The target is an EF-hand calcium-binding domain containing protein from Entamoeba histolytica.

Target sequence: MIDTEQLITAVFNELDEEHTGYIDISEYYAGLCQFVPEASFDAAKALFKISDIQKNNRIDLKQFTELVHFYVKNQDDEDEYSILFKKCSSNGFVQIEQVHQMFIAINNKLTKERIDEVCKECHKEQEDKLNYQEYMSCASKVRYETHMEEYEE

Starting minibinder sequence: QLDDLNLKDELKALDEEIDDKTKALRIFARFMKKADSAANDNNQNPSPSEAFQSFQRSEHLQQKFKFFAKQIRIARLKKEHLKKKLKKLKDKHQ

Predicted complex (target, then binder):
């Protein structure tokens, strides 16, 4: 019988061919799909970018293990904005500064200024943080801005 | 000037997407090849990695591979379109 932690470690070591102790986003996603075949690349990428605090395009075994466990517990949530809220929220809220990082992790064309504009348009109970409904309302507005720009004809 | 900057930013985003997905696609192919080899092997005492990959052999993984390959082709076409658009803007400024 194979222990889940042993299996995660075996997958990580197979991905980390050069034995650096780290894997990049592509290796992470391919490894994650061994445990969660239905994993969305966009959701997985957003989680990776939030976890990659130093922005080195790499995570270690501890971070990989945590992301696998987190995604397995939340795999029924197909919405990348919703899964990021679950990862980042504290006591049912996310701070405006977190929203910047979360939205940009999904769509790196967004600016902090545009996110602030959208958040000002959303009804908020408190000035500096959003609950789930407020967050998802803002996410809905920026989601259509993640489309590729229209082609000129 | 702002239009040129936006196009360059979009090209960088597409390059990153293509690179990330292309590398993941190669890793998917490697895992699928290992799963095929394990299925043809009569070894009843596989290593943890071999057992895991045999377990993951599924139609869903093959469908994700094909979908990912299609997304890469679409991203490359969008990249070529944006390159032509940027060249037209540069030609107007002669």
């Amino acid at each position: 019988m194979i222990d889940t932690e042993q299996l995660i470690t075996a997958v990580f070591n197979e991905l980390d061919e050069e034995h650096t102790g780290y894997i990049d986003i592509s290796e992470y996603y391919a490894g994650l799909c061994q445990f969660v075949p239905e994993a969305s690349f966009d959701a997985a990428k957003a989680l990776f970018k939030i976890s990659d605090i130093q922005k080195n395009n790499r995570i270690d075994l501890k971070q990989f293990t945590e992301l696998v466990h987190f995604y397995v517990k939340n795999q029924d949530d197909e919405d990348e904005y919703s899964i990021l809220f679950k990862k980042c929220s504290s006591n049912g809220f996310v701070q405006i500064e977190q929203v910047h990082q979360m939205f940009i992790a999904i769509n790196n064309k967004l600016t902090k200024e545009r996110i602030d504009e959208v958040c000002k348009e959303c009804h908020k109970e408190q000035e500096d943080k959003l609950n789930y409904q407020e967050y998802m309302s803002c996410a809905s507005k920026v989601r259509y801005e993640t489309h590729m720009e229209e082609y000129e004809e | 000037q702002l239009d040129d900057l936006n196009l360059k930013d979009e090209l960088k985003a597409l390059d990153e997407e293509i690179d990330d997905k292309t590398k993941a696609l190669r890793i998917f192919a490697r895992f699928m090849k290992k799963a095929d080899s394990a299925a043809n092997d009569n070894n009843q005492n596989p290593s943890p990695s071999e057992a895991f990959q045999s377990f993951q052999r599924s139609e869903h993984l093959q469908q994700k591979f094909k979908f990912f390959a299609k997304q890469i082709r679409i991203a490359r076409l969008k990249k070529e379109h944006l390159k032509k658009k940027l060249k037209k803007l540069k030609d107007k400024h002669q």

Every structure and effect described here comes from computation, and none was measured.

The first mutant changed leucine 14 to valine in the binder's first helix, where the leucine had no lasting contact with the target. The predicted effect on binding was positive, and this mutant became the template, the design on which further replacements were made. Val14 also stayed clear of the target. Binder Gln56 gained a hydrogen bond to target Gln34, but the contacts did not explain how a replacement at 14 helped.

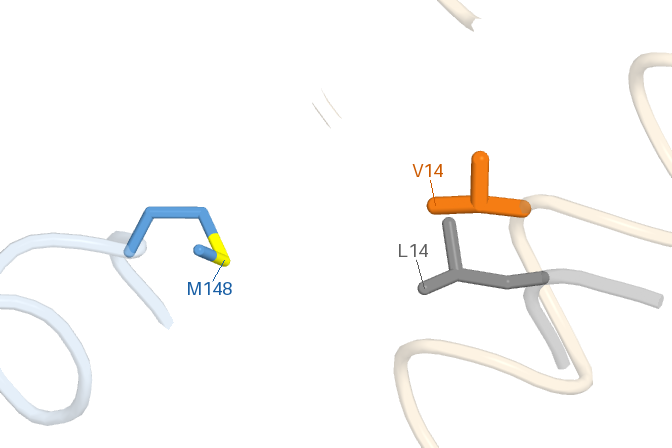
Leucine 14 to valine near target Met148, with the old side chain gray, the new one orange and the target blue. Only one of the repeated predictions is pictured each time, with dashes for its possible hydrogen bonds; only those that persist from model to model count as bonds in the text.

Next came lysine 64 to phenylalanine, in the third helix, where the lysine had rested against target Pro37. This replacement was predicted to be strongly unfavorable for binding, and the template was kept. The mutant could not be placed reliably on the target, so there were no new contacts to read. A bulky, rigid ring may have been hard to fit beside that target loop.

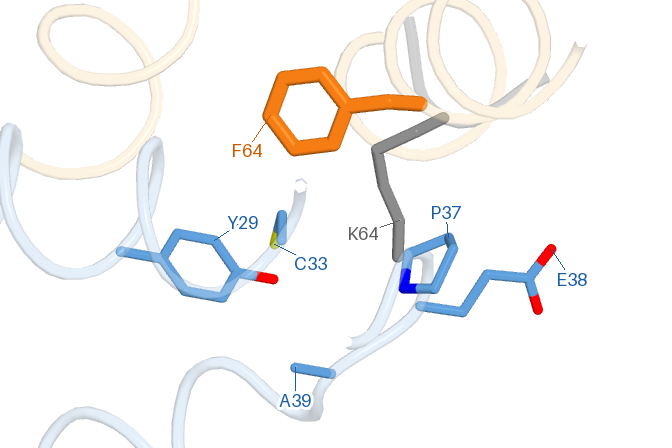
Lysine 64 to phenylalanine, with target Tyr29, Cys33, Pro37, Glu38 and Ala39.

The following mutant changed aspartate 9 to histidine, aspartate 20 to isoleucine and phenylalanine 31 to tryptophan, all in the first helix. Asp9 had touched target Lys109, and Phe31 target Glu14, Leu15 and Gln34. Asp20 had lain against target Ile25 and Phe41, with a backbone hydrogen bond to Ser26. As a result of these replacements, predicted affinity was gained, and the mutant became the template.

Ile20 kept its predecessor's contacts and also packed against target Ser26. Trp31 lay on target Leu15, Ala30 and Gln34, while His9 only grazed Asn107 and Lys109. Burying a carboxylate against nonpolar groups is costly, so isoleucine plausibly suited its site better, although none of the replacements was tested alone.

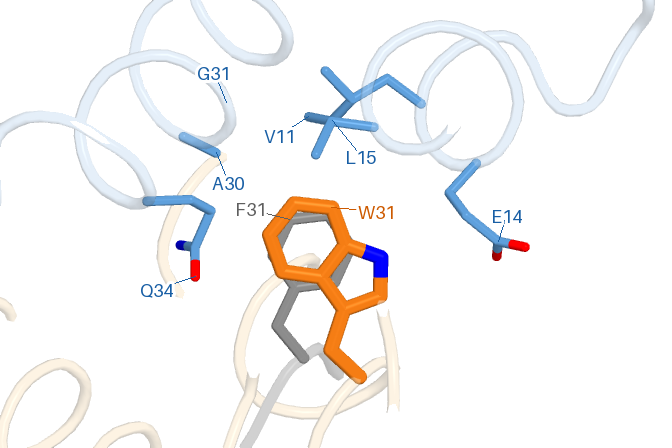
Phenylalanine 31 to tryptophan, with target Val11, Glu14, Leu15, Ala30, Gly31 and Gln34.

Histidine 9 to glutamine was then paired with isoleucine 20 to threonine, altering both the light contact near target Lys109 and the packing on Ile25, Ser26 and Phe41. The modelled effect on binding was negative, and the template stood. Gln9 hydrogen-bonded to target Thr146, and Thr20 kept the Ser26 and Phe41 contacts but lost Ile25. Threonine branches like isoleucine but is shorter and more polar, so it may have covered this patch less well.

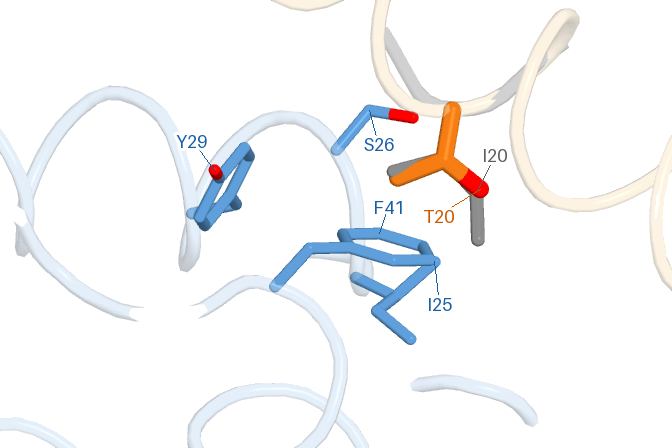
Isoleucine 20 to threonine, with target Ile25, Ser26, Tyr29 and Phe41.

Another mutant combined isoleucine 20 to asparagine, at the same patch, with arginine 30 to glutamine. Arg30, in the first helix, had formed a salt bridge with target Glu17. The pair was computed to be highly unfavorable for binding and was dropped. Asn20 hydrogen-bonded to target Ser26 and touched Phe41 but not Ile25, and Gln30 made no stable contact. Lost nonpolar packing, the lost charge pair or both could have been responsible.

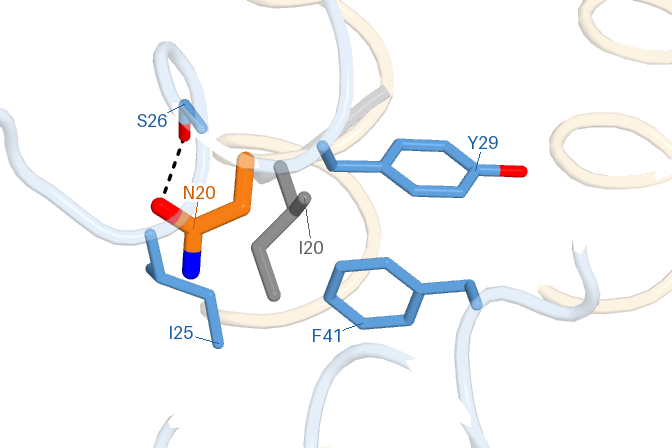
Isoleucine 20 to asparagine, with target Ile25, Ser26, Tyr29 and Phe41.

Isoleucine 20 to leucine came with phenylalanine 52 to methionine and lysine 64 to leucine. Phe52, in the second helix, had covered target Leu7, Val11 and Glu14, and Lys64 in this template hydrogen-bonded to target Gln34. With these replacements, much predicted affinity was lost, and the template remained.

Leu20 retained only target Phe41, Met52 fell out of contact, and Leu64 settled against target Cys33, Gln34 and Pro37. Leucine and isoleucine differ only in branching, so shape may matter at 20 as well as hydrophobicity. The loss of the aromatic ring at 52 could equally have explained the drop.

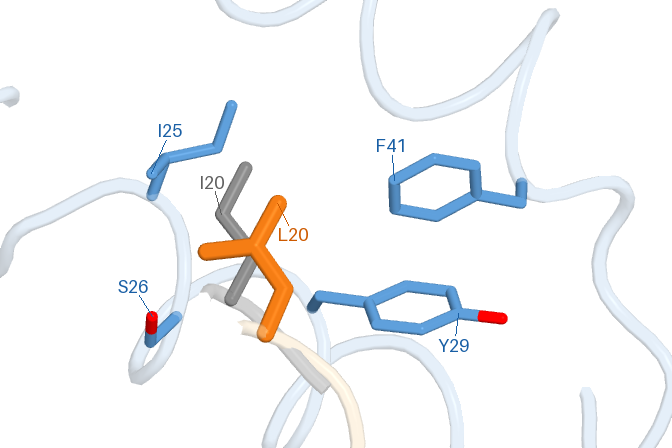
Isoleucine 20 to leucine, with target Ile25, Ser26, Tyr29 and Phe41.

The next replacements were asparagine 6 to lysine, lysine 21 to leucine and histidine 60 to glutamate. In the first helix, Asn6 had brushed target Thr146 and Lys21 had lain across target Tyr29 and Phe41. His60, in the third, had no regular partner. The expected effect on binding was positive, and this mutant became the template.

Leu21 packed on the same aromatic rings, while Lys6 and Glu60 made no persistent contact. Elsewhere, binder Phe67 came to rest on target Glu38. Leucine offers aromatic rings a nonpolar surface without bringing a charge along, which made it a plausible but unproven source of the gain.

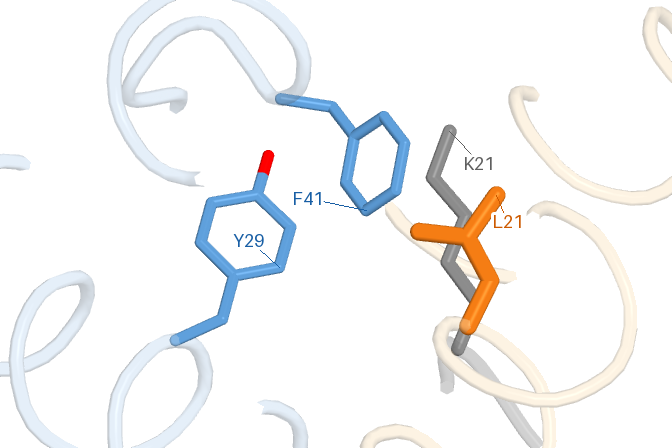
Lysine 21 to leucine, with target Tyr29 and Phe41.

Isoleucine 27 to tryptophan and tryptophan 31 to histidine altered neighboring turns of the first helix. Ile27 had touched target Leu15, Glu27 and Ala30, and Trp31 target Leu15 and Gln34. The prediction for this pair was unfavorable for binding, so it was set aside. The binder shifted, with Trp27 against target Glu14 and Leu15 and His31 hydrogen-bonded to target Glu17. Binder Leu21 lost target Phe41, suggesting that moving the bulk along the helix had disturbed the wider fit.

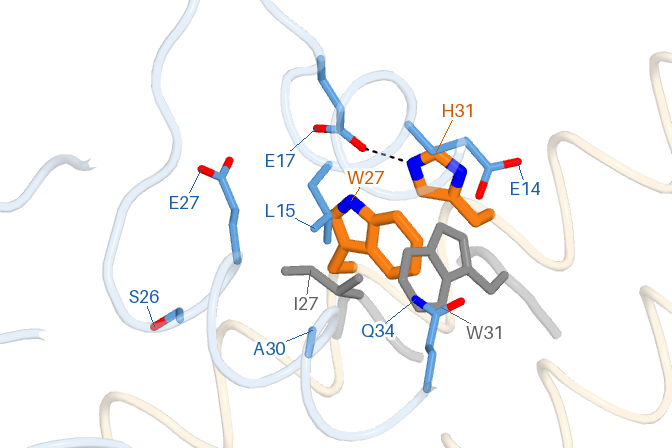
Isoleucine 27 to tryptophan and tryptophan 31 to histidine, with target Glu14, Leu15, Glu17, Ser26, Glu27, Ala30 and Gln34.

Arginine 30 to histidine and lysine 34 to alanine replaced the first-helix residues that formed salt bridges with target Glu17 and Glu14, respectively. As a result, predicted affinity was neither appreciably gained nor lost, and the template was retained. His30 only skimmed target Glu17, and Ala34 had no partner. These bridges seemed dispensable, perhaps because water competes well for exposed charges. In hindsight, that pointed toward position 20 in the earlier asparagine and glutamine mutant.

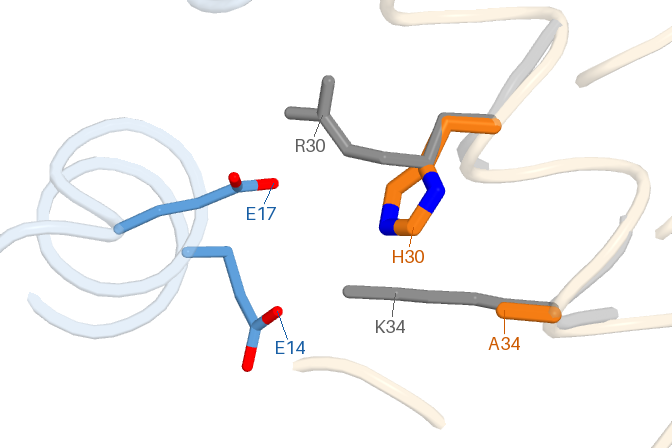
Arginine 30 to histidine and lysine 34 to alanine, with target Glu14 and Glu17.

Leucine 21 to alanine was made with arginine 57 to glutamate. Leu21 had packed against target Tyr29 and Phe41, whereas Arg57, in a loop, had been free of the target. The computed effect on binding was negative, leaving the template in place. Neither new residue held a contact. Alanine was probably too short to reach the rings, although the charge reversal at 57 might also have contributed.

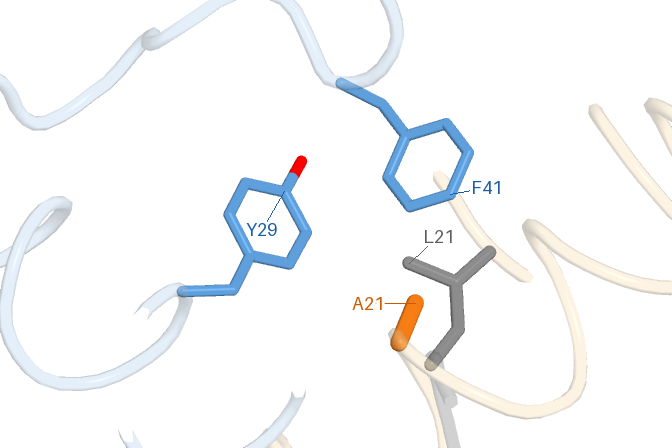
Leucine 21 to alanine, with target Tyr29 and Phe41.

A further mutant carried tryptophan 31 to tyrosine, phenylalanine 67 to isoleucine and histidine 81 to glutamate. Trp31 had sat on target Leu15 and Gln34. In the third helix, Phe67 had leaned on target Glu38, and His81 had no steady partner. The combination was modelled as very unfavorable for binding and was not kept.

Tyr31 still touched target Glu14, Leu15 and Gln34, but binder Ile27 lost Leu15. Ile67 scarcely reached target Pro37 and Glu38, and Glu81 made no contact. Packing appeared to have loosened at separate sites, so tyrosine alone could not be blamed.

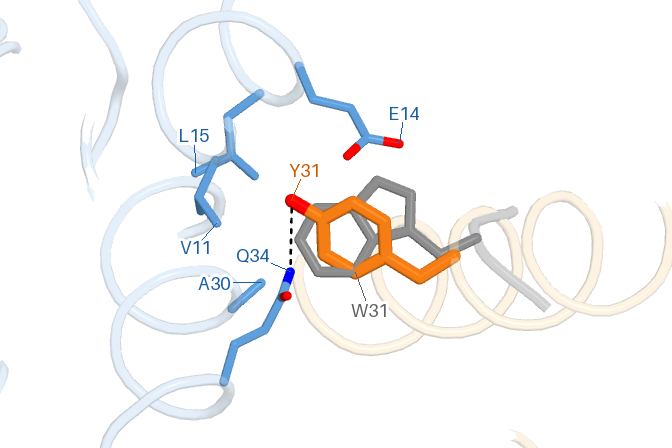
Tryptophan 31 to tyrosine, with target Val11, Glu14, Leu15, Ala30 and Gln34.

Leucine 5 to arginine, arginine 30 to methionine and phenylalanine 67 to alanine followed. Leu5, in the first helix, had been out of contact, Arg30 had paired with target Glu17, and Phe67 had touched target Glu38. Predicted affinity fell as a result, and the template stayed. Met30 made only a glancing contact with target Glu17, and Arg5 and Ala67 made none that lasted. Since the salt bridge had been given up before at little cost, the missing ring at 67 was the likelier cause.

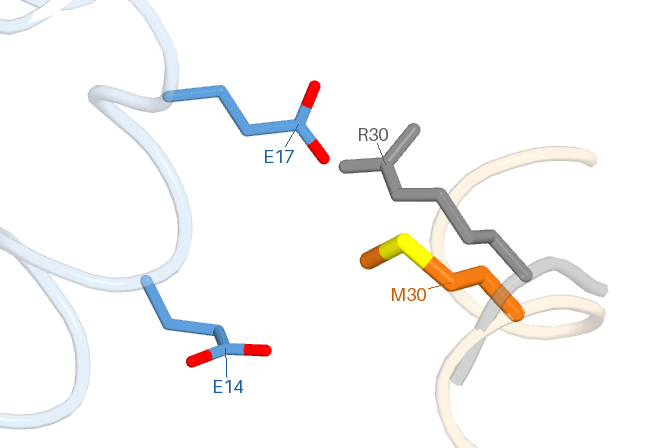
Arginine 30 to methionine, with target Glu14 and Glu17.

Lysine 64 to proline and lysine 78 to aspartate both fell in the third helix. Lys64 had hydrogen-bonded to target Gln34, and Lys78 had not engaged the target. The predicted effect on binding was positive, and the mutant became the template.

Pro64 packed against target Pro37, while Asp78 formed a salt bridge with target Lys109 and touched Met148. Binder His9 and Ala13 also engaged target Asn108, although binder Glu17 came close to the like charge of target Asp42. Proline often disrupts helices, but its compact ring may have fitted where phenylalanine had not. The new charge pair at 78 was an equally reasonable explanation.

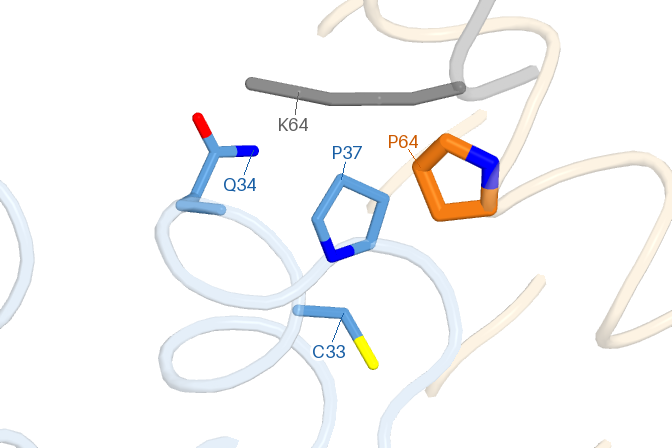
Lysine 64 to proline, with target Cys33, Gln34 and Pro37.

Next were leucine 2 to proline, glutamate 10 to aspartate and lysine 85 to arginine. In the first helix, Leu2 had been clear of the target and Glu10 had lain against target Lys109. Lys85, in the third, had grazed target Glu150. The set was predicted to be about neutral for binding and was not adopted. Each new residue behaved like the old one, as might be expected when charges are preserved, and a new hydrogen bond from binder Lys6 to the backbone of target Lys109 brought no evident benefit.

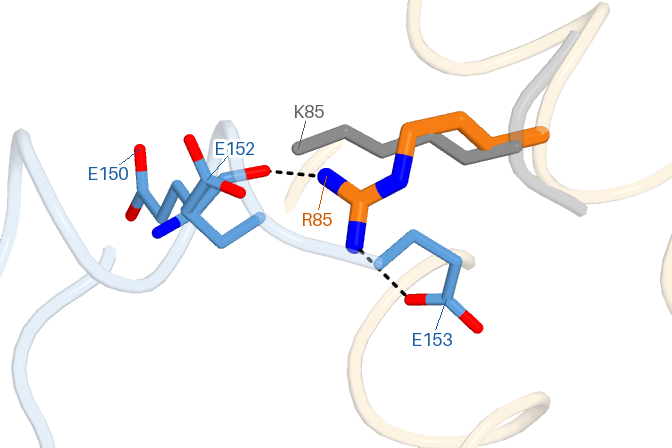
Lysine 85 to arginine, with target Glu150, Glu152 and Glu153.

Alanine 13 to proline, phenylalanine 55 to leucine and glutamine 56 to glutamate were then combined. Ala13, in the first helix, had touched target Asn108, and Phe55, in the second, target Leu7. The loop residue Gln56 had packed against and hydrogen-bonded to target Gln34. These replacements cost a great deal of predicted affinity, and the template held.

All the new residues were out of contact, the binder moved, and its His9 and Glu10 left target Lys109. Proline lacks the backbone NH that a helix uses for hydrogen bonding and may have distorted this stretch, but the losses at 55 and 56 could also have mattered.

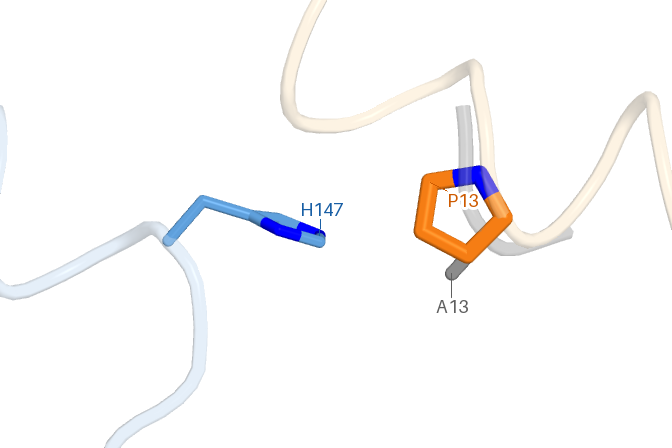
Alanine 13 to proline near target His147, with the old binder laid onto the new pose.

Glutamate 10 to aspartate and lysine 85 to arginine were also tried without the replacement at 2, again altering the contacts with target Lys109 and Glu150. The modelled effect on binding was essentially neutral, and the template was unchanged. Asp10 and Arg85 kept those contacts, and the hydrogen bond from binder Lys6 reappeared. Comparison with the earlier version suggested that proline at 2 had made little difference.

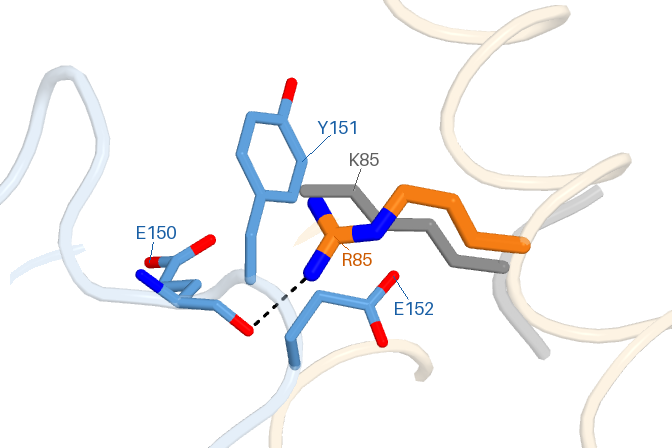
Lysine 85 to arginine, with target Glu150, Tyr151 and Glu152.

The best design overall was the template carrying Lys6, His9, Val14, Ile20, Leu21, Trp31, Glu60, Pro64 and Asp78. Its interface was predicted with confidence, and its computed binding was far better than that of the starting design.

Final sequence: QLDDLKLKHELKAVDEEIDILTKALRIFARWMKKADSAANDNNQNPSPSEAFQSFQRSEELQQPFKFFAKQIRIARLDKEHLKKKLKKLKDKHQ

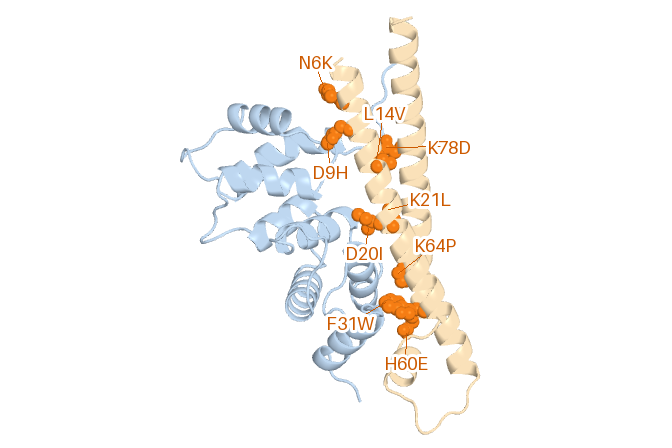
The final complex, with the target pale blue, the binder pale orange and side chains that differ from the start as orange spheres.

For this target, the predictions favored well-fitted nonpolar side chains along the binder's first helix: isoleucine at 20 against target Ile25, Ser26 and Phe41, leucine at 21 against Tyr29 and Phe41, and isoleucine at 27 with tryptophan at 31 over Leu15 and Ala30. They also favored keeping phenylalanines at 52, 55 and 67, facing target Val11, Leu7 and Glu38, and glutamine at 56 beside Gln34. Compact proline at 64 by target Pro37, together with aspartate at 78 by Lys109, was preferred, while the salt bridges from binder 30 and 34 seemed optional.

The predictions argued against phenylalanine at 64, the clearest case because it was tested alone. More tentatively, since these came in combinations, they disfavored polar or differently branched residues at 20, alanine at 21, extra bulk at 27, smaller rings at 31, proline at 13, and loss of the aromatic rings at 52, 55 and 67.